# Nanobody variants against the RecR Toprim domain

A helix-borne aspartate is the only acidic residue in this site on the Toprim domain of recombination protein RecR from Dehalococcoides mccartyi. All structures and binding effects here come from computer prediction rather than laboratory tests.

Target: NKICVVEQPQDILALEHVGVYRGYYHVLHGAISPTEGITSQNIRINELMVRLDNGQVEEIILATNPTTEGEATAMYLSRLITPLGIKVTRLARGLP

Starting nanobody: QVQLVESGGGVVQPGRSLRLSCAASGFIEGVFLMGWYRQAPGKQRELVASIRRHGGTTNYADSVKGRFTISRDNSKNTMYLQMNSLKPEDTAVYYCARYGYDFGLGGRGSYYWGQGTQVTVSS

The predicted pose of the binder on its target:
Amino acid sequence: NKICVVEQPQDILALEHVGVYRGYYHVLHGAISPTEGITSQNIRINELMVRLDNGQVEEIILATNPTTEGEATAMYLSRLITPLGIKVTRLARGLP
Amino acid sequence: QVQLVESGGGVVQPGRSLRLSCAASGFIEGVFLMGWYRQAPGKQRELVASIRRHGGTTNYADSVKGRFTISRDNSKNTMYLQMNSLKPEDTAVYYCARYGYDFGLGGRGSYYWGQGTQVTVSS
């Protein structure tokens, strides 16, 4: 199985419109932002890690926005998840 | 805190078998990978075998494929390594390890290591 990680629910619709991914999504409801005090505990990262515990996930596709916060979130998740033996990829985000 | 205790090491002749056990105490919430690593004198620690907590997906070093089998008994919180057709090259200290996600510490992943058990294969 694959899971595509996005920041907000509306990002799913944007990705579905472009047609670059069909499958399961995980919505973080935010992105890491030191300047706004948003840390990994303030967004749905713990819930993502619980989903990964079931052993069915083979790949995580990081589709956070191409912003400082979105890239920071993607880097954090990559460092956290890669040691689990799960393939981590970064989806190019050119949105209409 | 998680503590890992290995057992089952020893001195055996080439071609024989050993079964290593790793008992874990404590609790890790979240996704984790369990595995066996080994370190021969003067060499770096290397992965021997790993197994996902759920789904049972395993991975083996090429040097042990077909000879070693990793397994687990979740009801006893114990991981095993069955080592068949042992060779002198398998001589090493064997460590069990777990990689876990600590929900309470802002989501950092952590490795937990046992103390090691010596396996010596010689005639």

Numbering is sequential along each chain, not an antibody scheme. Each mutant is compared with the parent sequence, the best binder design so far.

## CDR2 and the aspartate

The first mutant has arginine in place of His54, whose contacts are unknown because the starting design cannot be placed reliably. The predicted call: better. Arg54 rests against target Asp53, whose negative charge plausibly suits it. This change is kept.

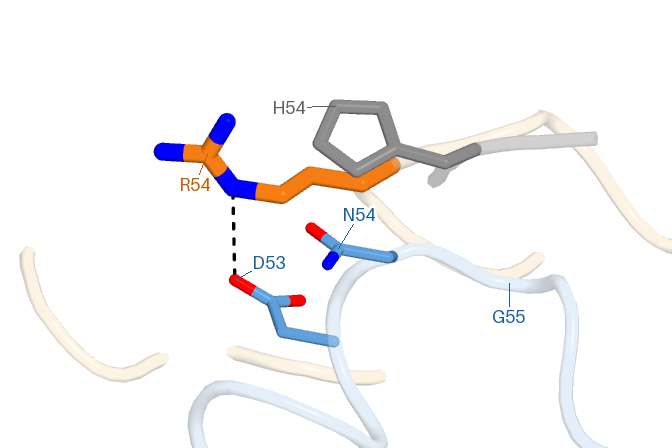
Arginine in place of His54 near target Asp53, with the old side chain gray, the new orange and target residues blue. Throughout, dashed lines are the polar contacts of just the one model drawn; some don't hold up in repeat predictions, and the text doesn't count them.

## CDR1 and CDR3 along the helices

Tyrosine goes in place of Phe32, which lies against target Met49, Asp53 and Leu84, and asparagine in place of Gly106, whose backbone hydrogen-bonds to target Ser40. Applied to the parent sequence, the pair is predicted to be binding-neutral and is dropped. Tyr32 only grazes target Leu84 and binder Phe103 loses its packing against target Asn46. Perhaps in compensation, binder Asn106 and Val31 meet target Gln41 and Asp53, respectively.

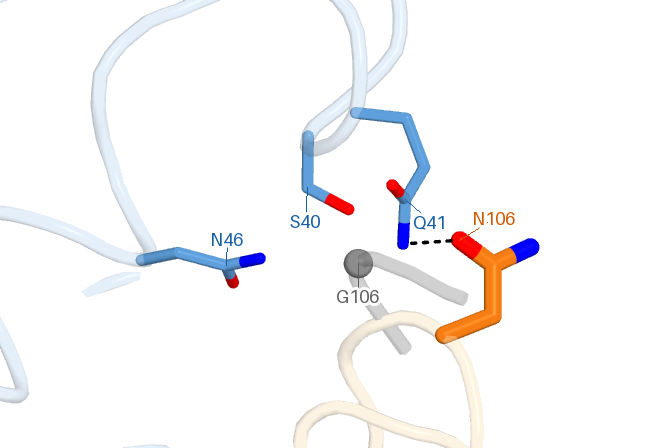
Asparagine in place of Gly106, near target Ser40 and Gln41.

Histidines go in place of Tyr101, which hydrogen-bonds to target Asn46 and contacts target Met49 and Leu80, and Gly104, which has no stable partner. As a variant of the parent sequence, this is predicted to be a far weaker binder. No reliable pose emerges; losing the well-connected tyrosine is a likely cause, though either change could contribute.

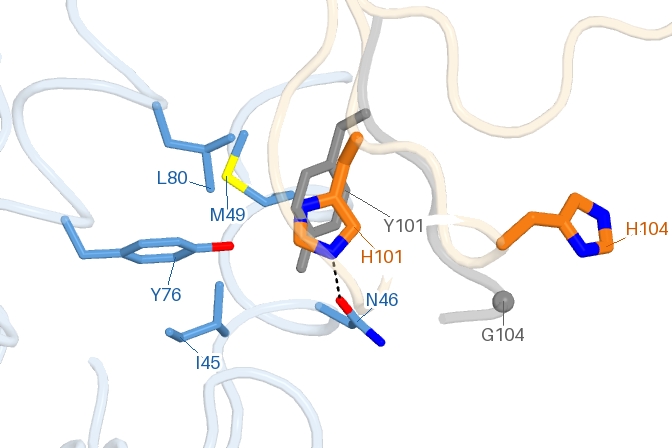
Histidines in place of Tyr101 and Gly104, with target Asn46, Met49 and Leu80.

Next is leucine in place of Phe32, which contacts target Met49, Asp53 and Leu84, with serine in place of Gly106, the partner of target Ser40. This mutant's computed binding is stronger than that of the parent sequence, and both changes stay. Leu32 keeps target Asp53 and Leu84, Ser106 brushes target Ser40 and Gln41, and binder Arg54 gains a hydrogen bond to target Asn54, which may account for the gain.

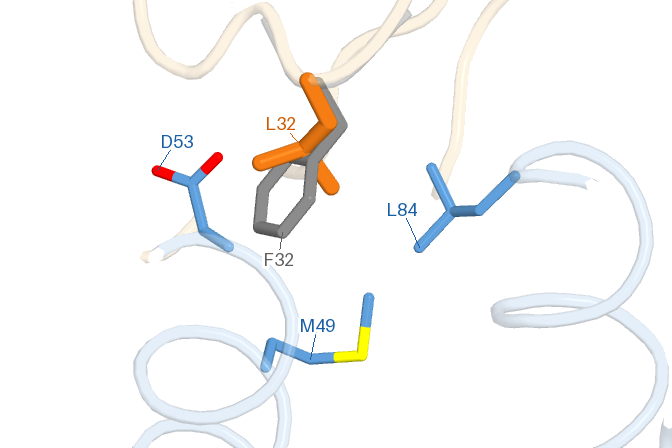
Leucine in place of Phe32, near target Met49, Asp53 and Leu84.

Threonine goes in place of Gly104, which skims target Gln41 and Asn46. For this mutant, predicted binding strength shrinks sharply. Thr104 has no lasting target contact, and the contacts do not explain the loss.

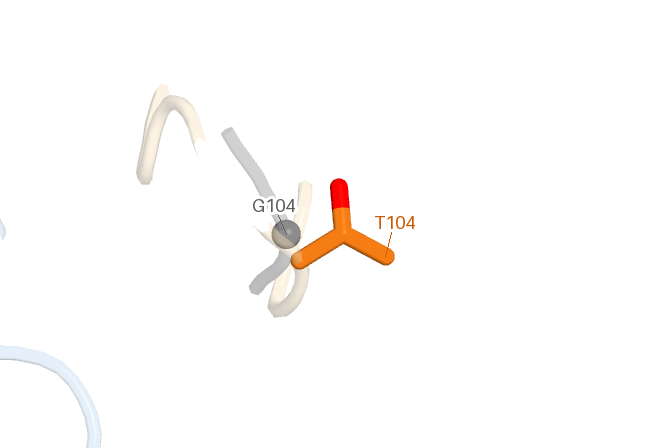
Threonine in place of Gly104, with no target residue close enough to draw.

## Around target Asp53 and Pro83

Tyrosines go in place of Leu32, which touches target Asp53 and Leu84, and Arg54, which touches target Asp53 and hydrogen-bonds to target Asn54. The predicted call: far worse. The binder has no dependable pose. Since Tyr32 is tolerated in an earlier mutant, losing the arginine is the likelier cause.

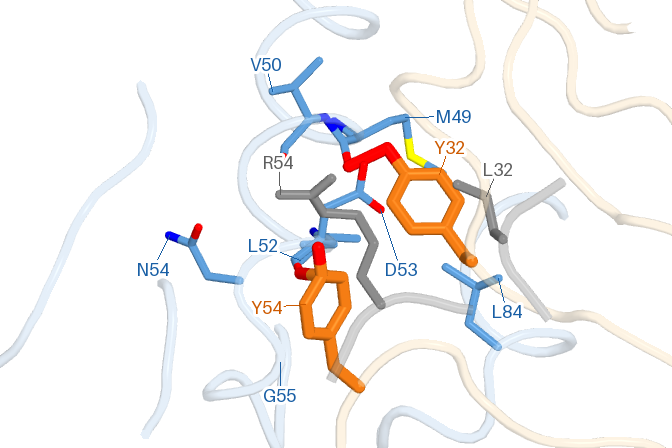
Tyrosines in place of Leu32 and Arg54, with target Asp53, Asn54 and Leu84.

Valine goes in place of Tyr99 and isoleucine in place of Tyr111. Both tyrosines lean on target Pro83, and Tyr99 also contacts target Leu84 and hydrogen-bonds to the target's Leu80 backbone. Applied to the parent sequence, the pair strongly disfavors modelled binding. No trustworthy pose remains, perhaps because aromatic rings cover proline well and neither new side chain can hydrogen-bond.

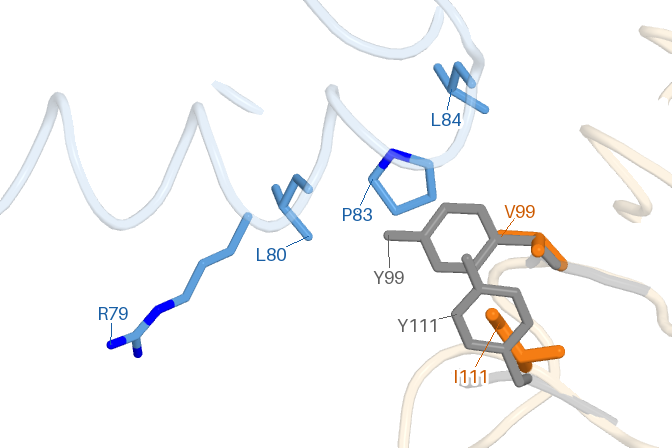
Valine in place of Tyr99 and isoleucine in place of Tyr111, laid onto the parent's pose near target Pro83.

Threonine goes in place of binder Gly55, which has no stable contact, and glycine in place of Leu105, which grazes target Gln41. As a variant of the parent sequence, this is a stronger predicted binder, and it becomes the new parent. Thr55 brushes target residues Asp53 through Gln56, the Gly105 backbone hydrogen-bonds to target Gln41, and binder Arg54 settles against target Asn54. Either change could supply the benefit.

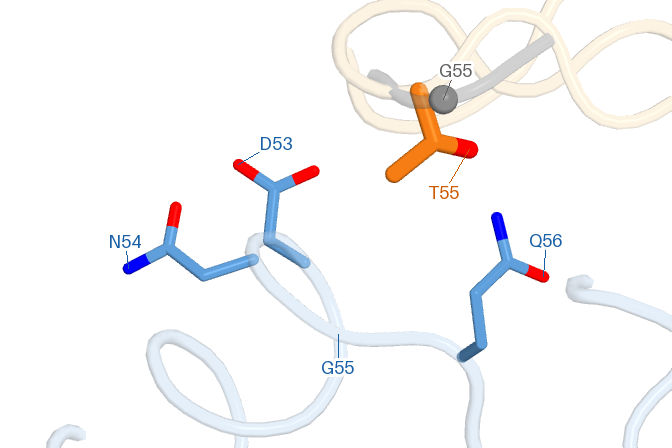
Threonine in place of binder Gly55, near target Asp53 through Gln56.

## In and behind the central patch

Leucine goes in place of Met34 and alanine in place of Gly100; neither original residue consistently touches the target. This mutant's computed binding is stronger than the parent's, and both changes carry forward. The new residues also lack steady contacts, so any benefit is presumably indirect, perhaps through loop support.

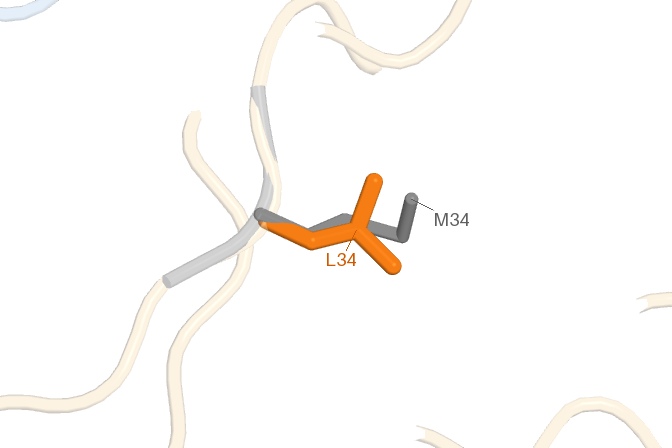
Leucine in place of Met34, with no target residue close enough to draw.

Lysine goes in place of Tyr101, which spans target Asn46, Met49 and Leu80. For this mutant, expected binding strength shrinks greatly. It cannot be placed reliably, suggesting that a flexible, charged chain is a poor substitute for a ring on this largely nonpolar patch.

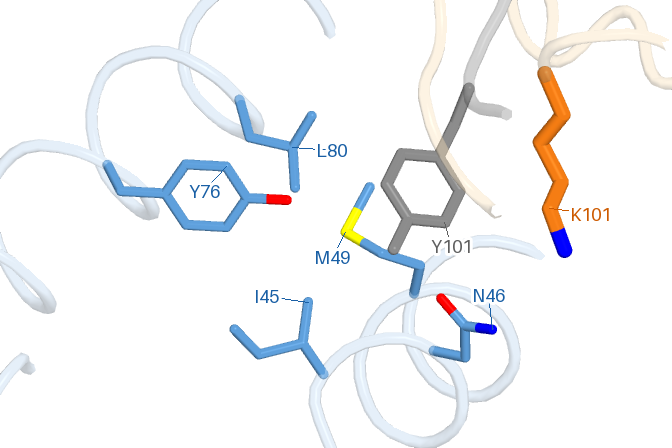
Lysine in place of Tyr101, laid onto the parent's pose near target Asn46, Met49 and Leu80.

Tryptophan goes in place of Leu33, which sits against target Leu84, and asparagine in place of Thr55, which skims target Asp53, Gly55 and Gln56. The predicted call: far worse. Trp33 reaches target Pro83 as well as Leu84, while Asn55 loses the light contacts. Excess bulk at position 33 may be responsible, but it is not tested alone.

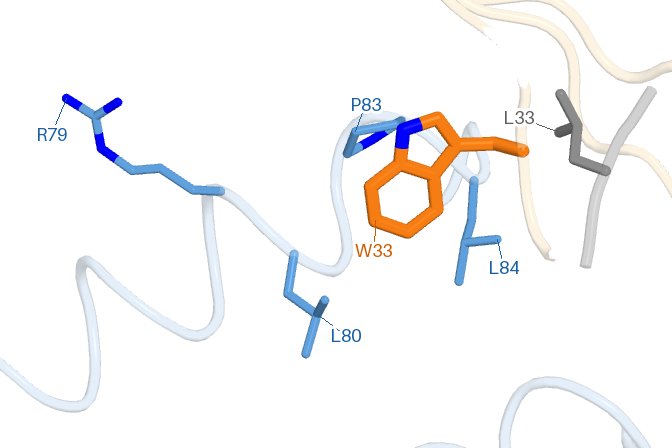
Tryptophan in place of Leu33, near target Pro83 and Leu84.

Tryptophan goes in place of Tyr101, the partner of target Asn46, Met49 and Leu80, and glycine in place of Tyr111, which covers target Pro83. Applied to the parent sequence, these changes heavily disfavor predicted binding. Trp101 keeps the hydrogen bond to target Asn46 and adds target Ile45, and the binder's Ser106 backbone bonds to target Gln41. However, Gly111 has no steady contact and binder Phe103 stops packing against target Asn46, losses that may outweigh those gains.

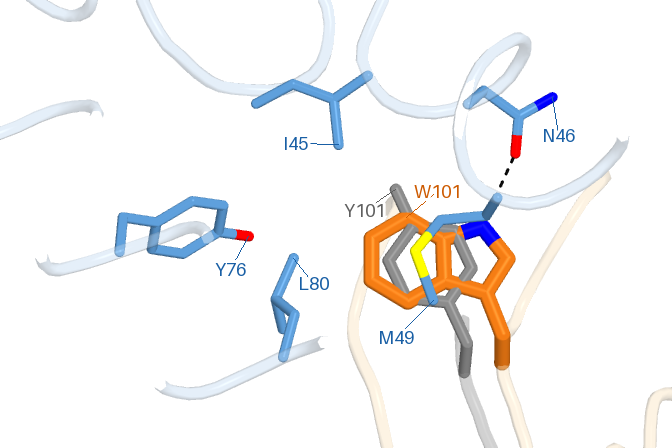
Tryptophan in place of Tyr101, near target Ile45, Asn46, Met49 and Leu80.

Phenylalanine goes in place of Leu33, which touches target Leu84, and serine in place of Arg54, which now forms a salt bridge with target Asp53 besides its bond to target Asn54. As a variant of the parent sequence, this is a much weaker predicted binder. Phe33 meets target Pro83 and Leu84, while Ser54 hardly reaches target Asp53. The pose shifts: binder Leu47 and Ser50 engage target Pro83, binder Tyr99 loses that contact and its hydrogen bond, and binder Leu32 leaves target Leu84. Added bulk and a lost anchor may both contribute.

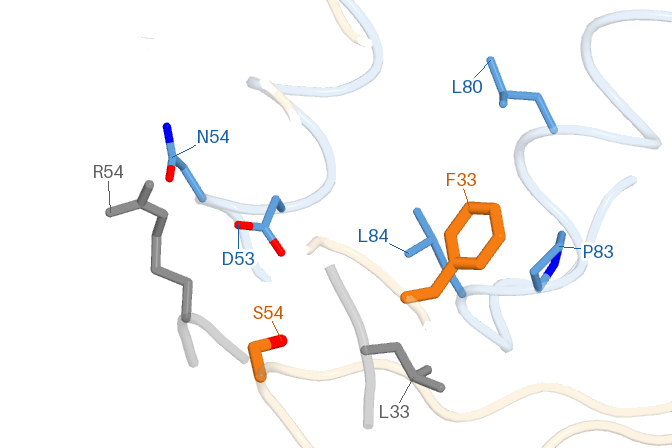
Phenylalanine in place of Leu33 and serine in place of Arg54, with target Asp53, Pro83 and Leu84.

## The CDR3 tip near target Gln41

Histidines go in place of Phe103, which lies against target Asn46, Met49 and Val50, and Gly105, whose backbone hydrogen-bonds to target Gln41. This mutant's computed binding is far weaker than the parent's. His103 retains a backbone bond to target Asn46 but packs only against the other two residues, and His105 loses its bond. That loss, or a more polar ring on nonpolar residues, could explain the drop.

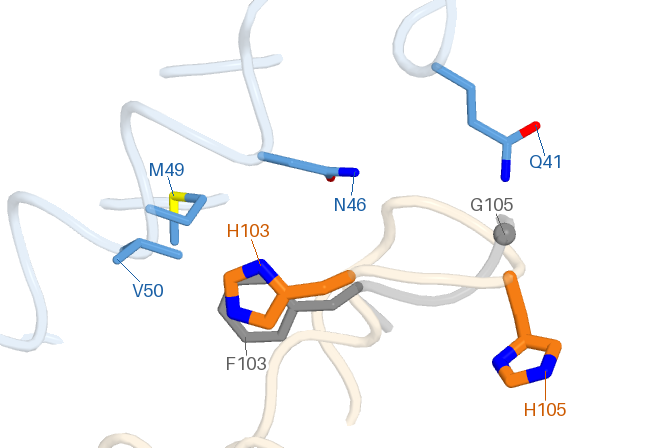
Histidines in place of Phe103 and Gly105, with target Gln41, Asn46, Met49 and Val50.

Threonine again goes in place of Gly104, which now brushes only target Gln41. For this mutant, predicted binding strength persists, and the parent is retained. Thr104 again has no stable contact, so its earlier cost seems to depend on the surrounding sequence.

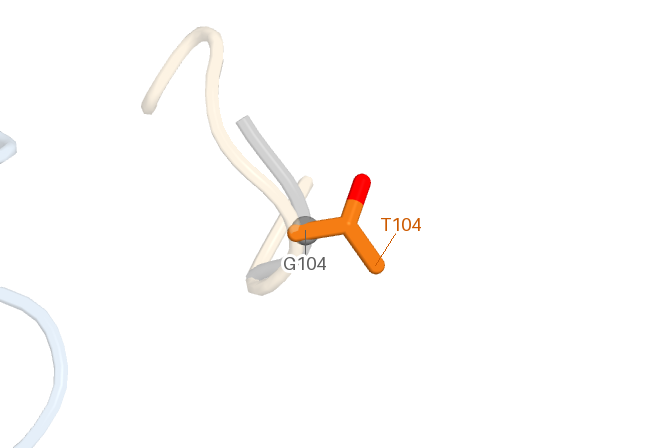
Threonine in place of Gly104, with no target residue within drawing range.

Lysine goes in place of Gly105, the backbone partner of target Gln41. The predicted call: no real difference, so glycine stays. Lys105 keeps the hydrogen bond, suggesting that the backbone matters more here than a small side chain.

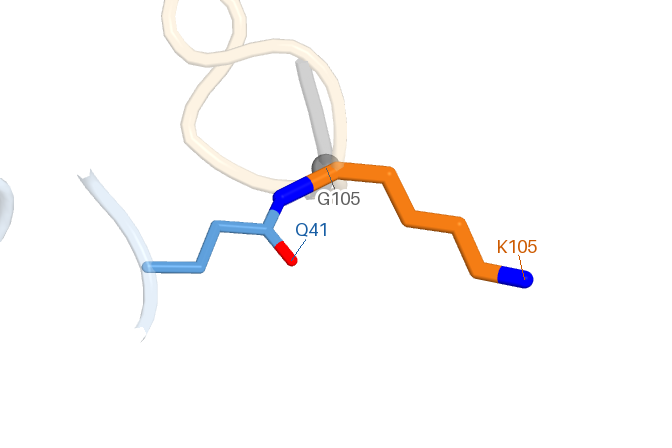
Lysine in place of Gly105, near target Gln41.

## The flanks at target Leu52 and Leu80

Leucine goes in place of binder Arg52, which hydrogen-bonds to the target's Leu52 backbone, and serine in place of Arg54, the partner of target Asp53 and Asn54. Applied to the parent sequence, the pair strongly disfavors modelled binding. No reliable pose is found, plausibly because two positive hydrogen-bond donors vanish beside the aspartate.

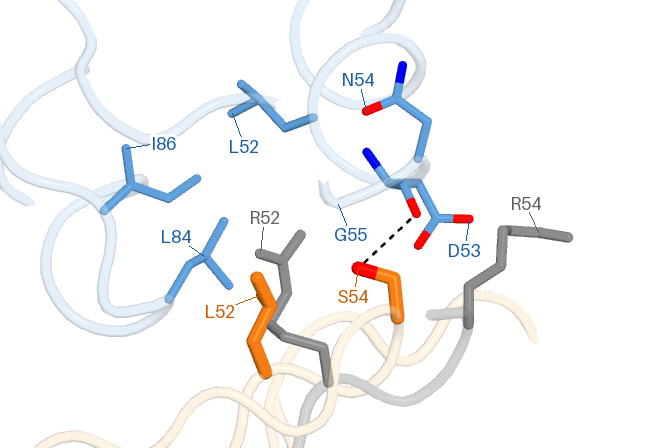
Leucine in place of Arg52 and serine in place of Arg54, with target Leu52, Asp53 and Asn54.

Isoleucine goes in place of Gly109, which grazes target Leu80. As a variant of the parent sequence, this is expected to be a far weaker binder. Ile109 presses against target Leu80, but binder Phe103 loses its packing against target Asn46. The branched side chain may distort the loop.

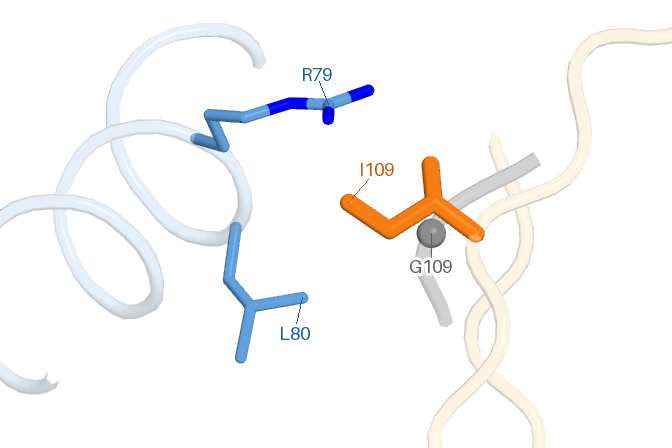
Isoleucine in place of Gly109, near target Arg79 and Leu80.

Valine goes in place of Arg52, which bonds to the target's Leu52 backbone, and arginine in place of Tyr111, which rests on target Pro83. This mutant's computed binding is much weaker than the parent's. Val52 merely skims target Asp53, and Arg111 target Pro83, so both flanks probably loosen.

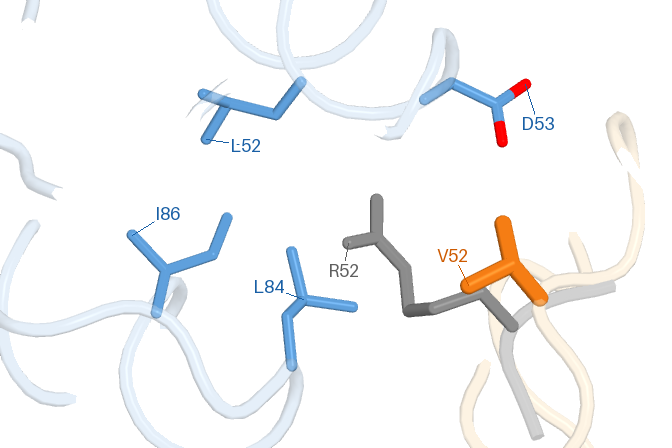
Valine in place of binder Arg52, near target Leu52 and Asp53.

## The whole interface

The best design carries Leu32, Leu34, Arg54, Thr55, Ala100, Gly105 and Ser106. It has a confidently modelled interface and is predicted to bind far better than the start.

Best sequence: QVQLVESGGGVVQPGRSLRLSCAASGFIEGVLLLGWYRQAPGKQRELVASIRRRTGTTNYADSVKGRFTISRDNSKNTMYLQMNSLKPEDTAVYYCARYAYDFGGSGRGSYYWGQGTQVTVSS

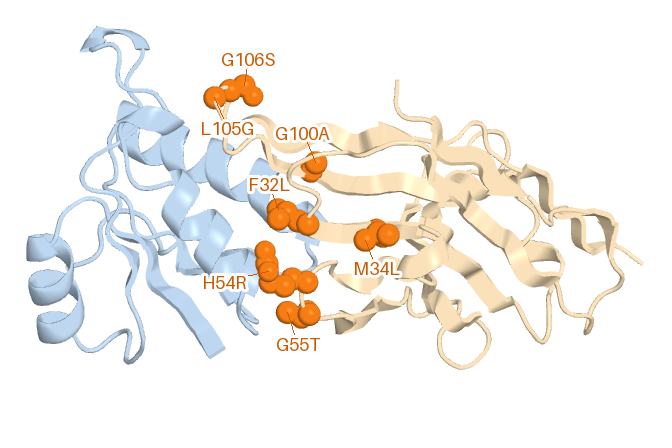
The final complex, with the target pale blue, the binder pale orange and side chains that differ from the start as orange spheres.

The predictions favor a positive CDR2: binder Arg53 and Arg54 form salt bridges with target Asp53, while Arg52 bonds to the neighboring target backbone. They also favor aromatic CDR3 residues, with Tyr101 and Phe103 over target Asn46 and Met49, and Tyr99 and Tyr111 on target Pro83. Binder leucines 32 and 33 suit target Leu84, and the backbones of binder Gly105 and Gly107 bond to target Gln41 and Tyr76, respectively.

The predictions argue against removing the arginines at binder positions 52 and 54, replacing the CDR3 rings with small or charged residues, and adding bulk at 33 or 109, although much of this evidence comes from paired changes. An extra contact appears to be worth little if it disturbs the existing ones.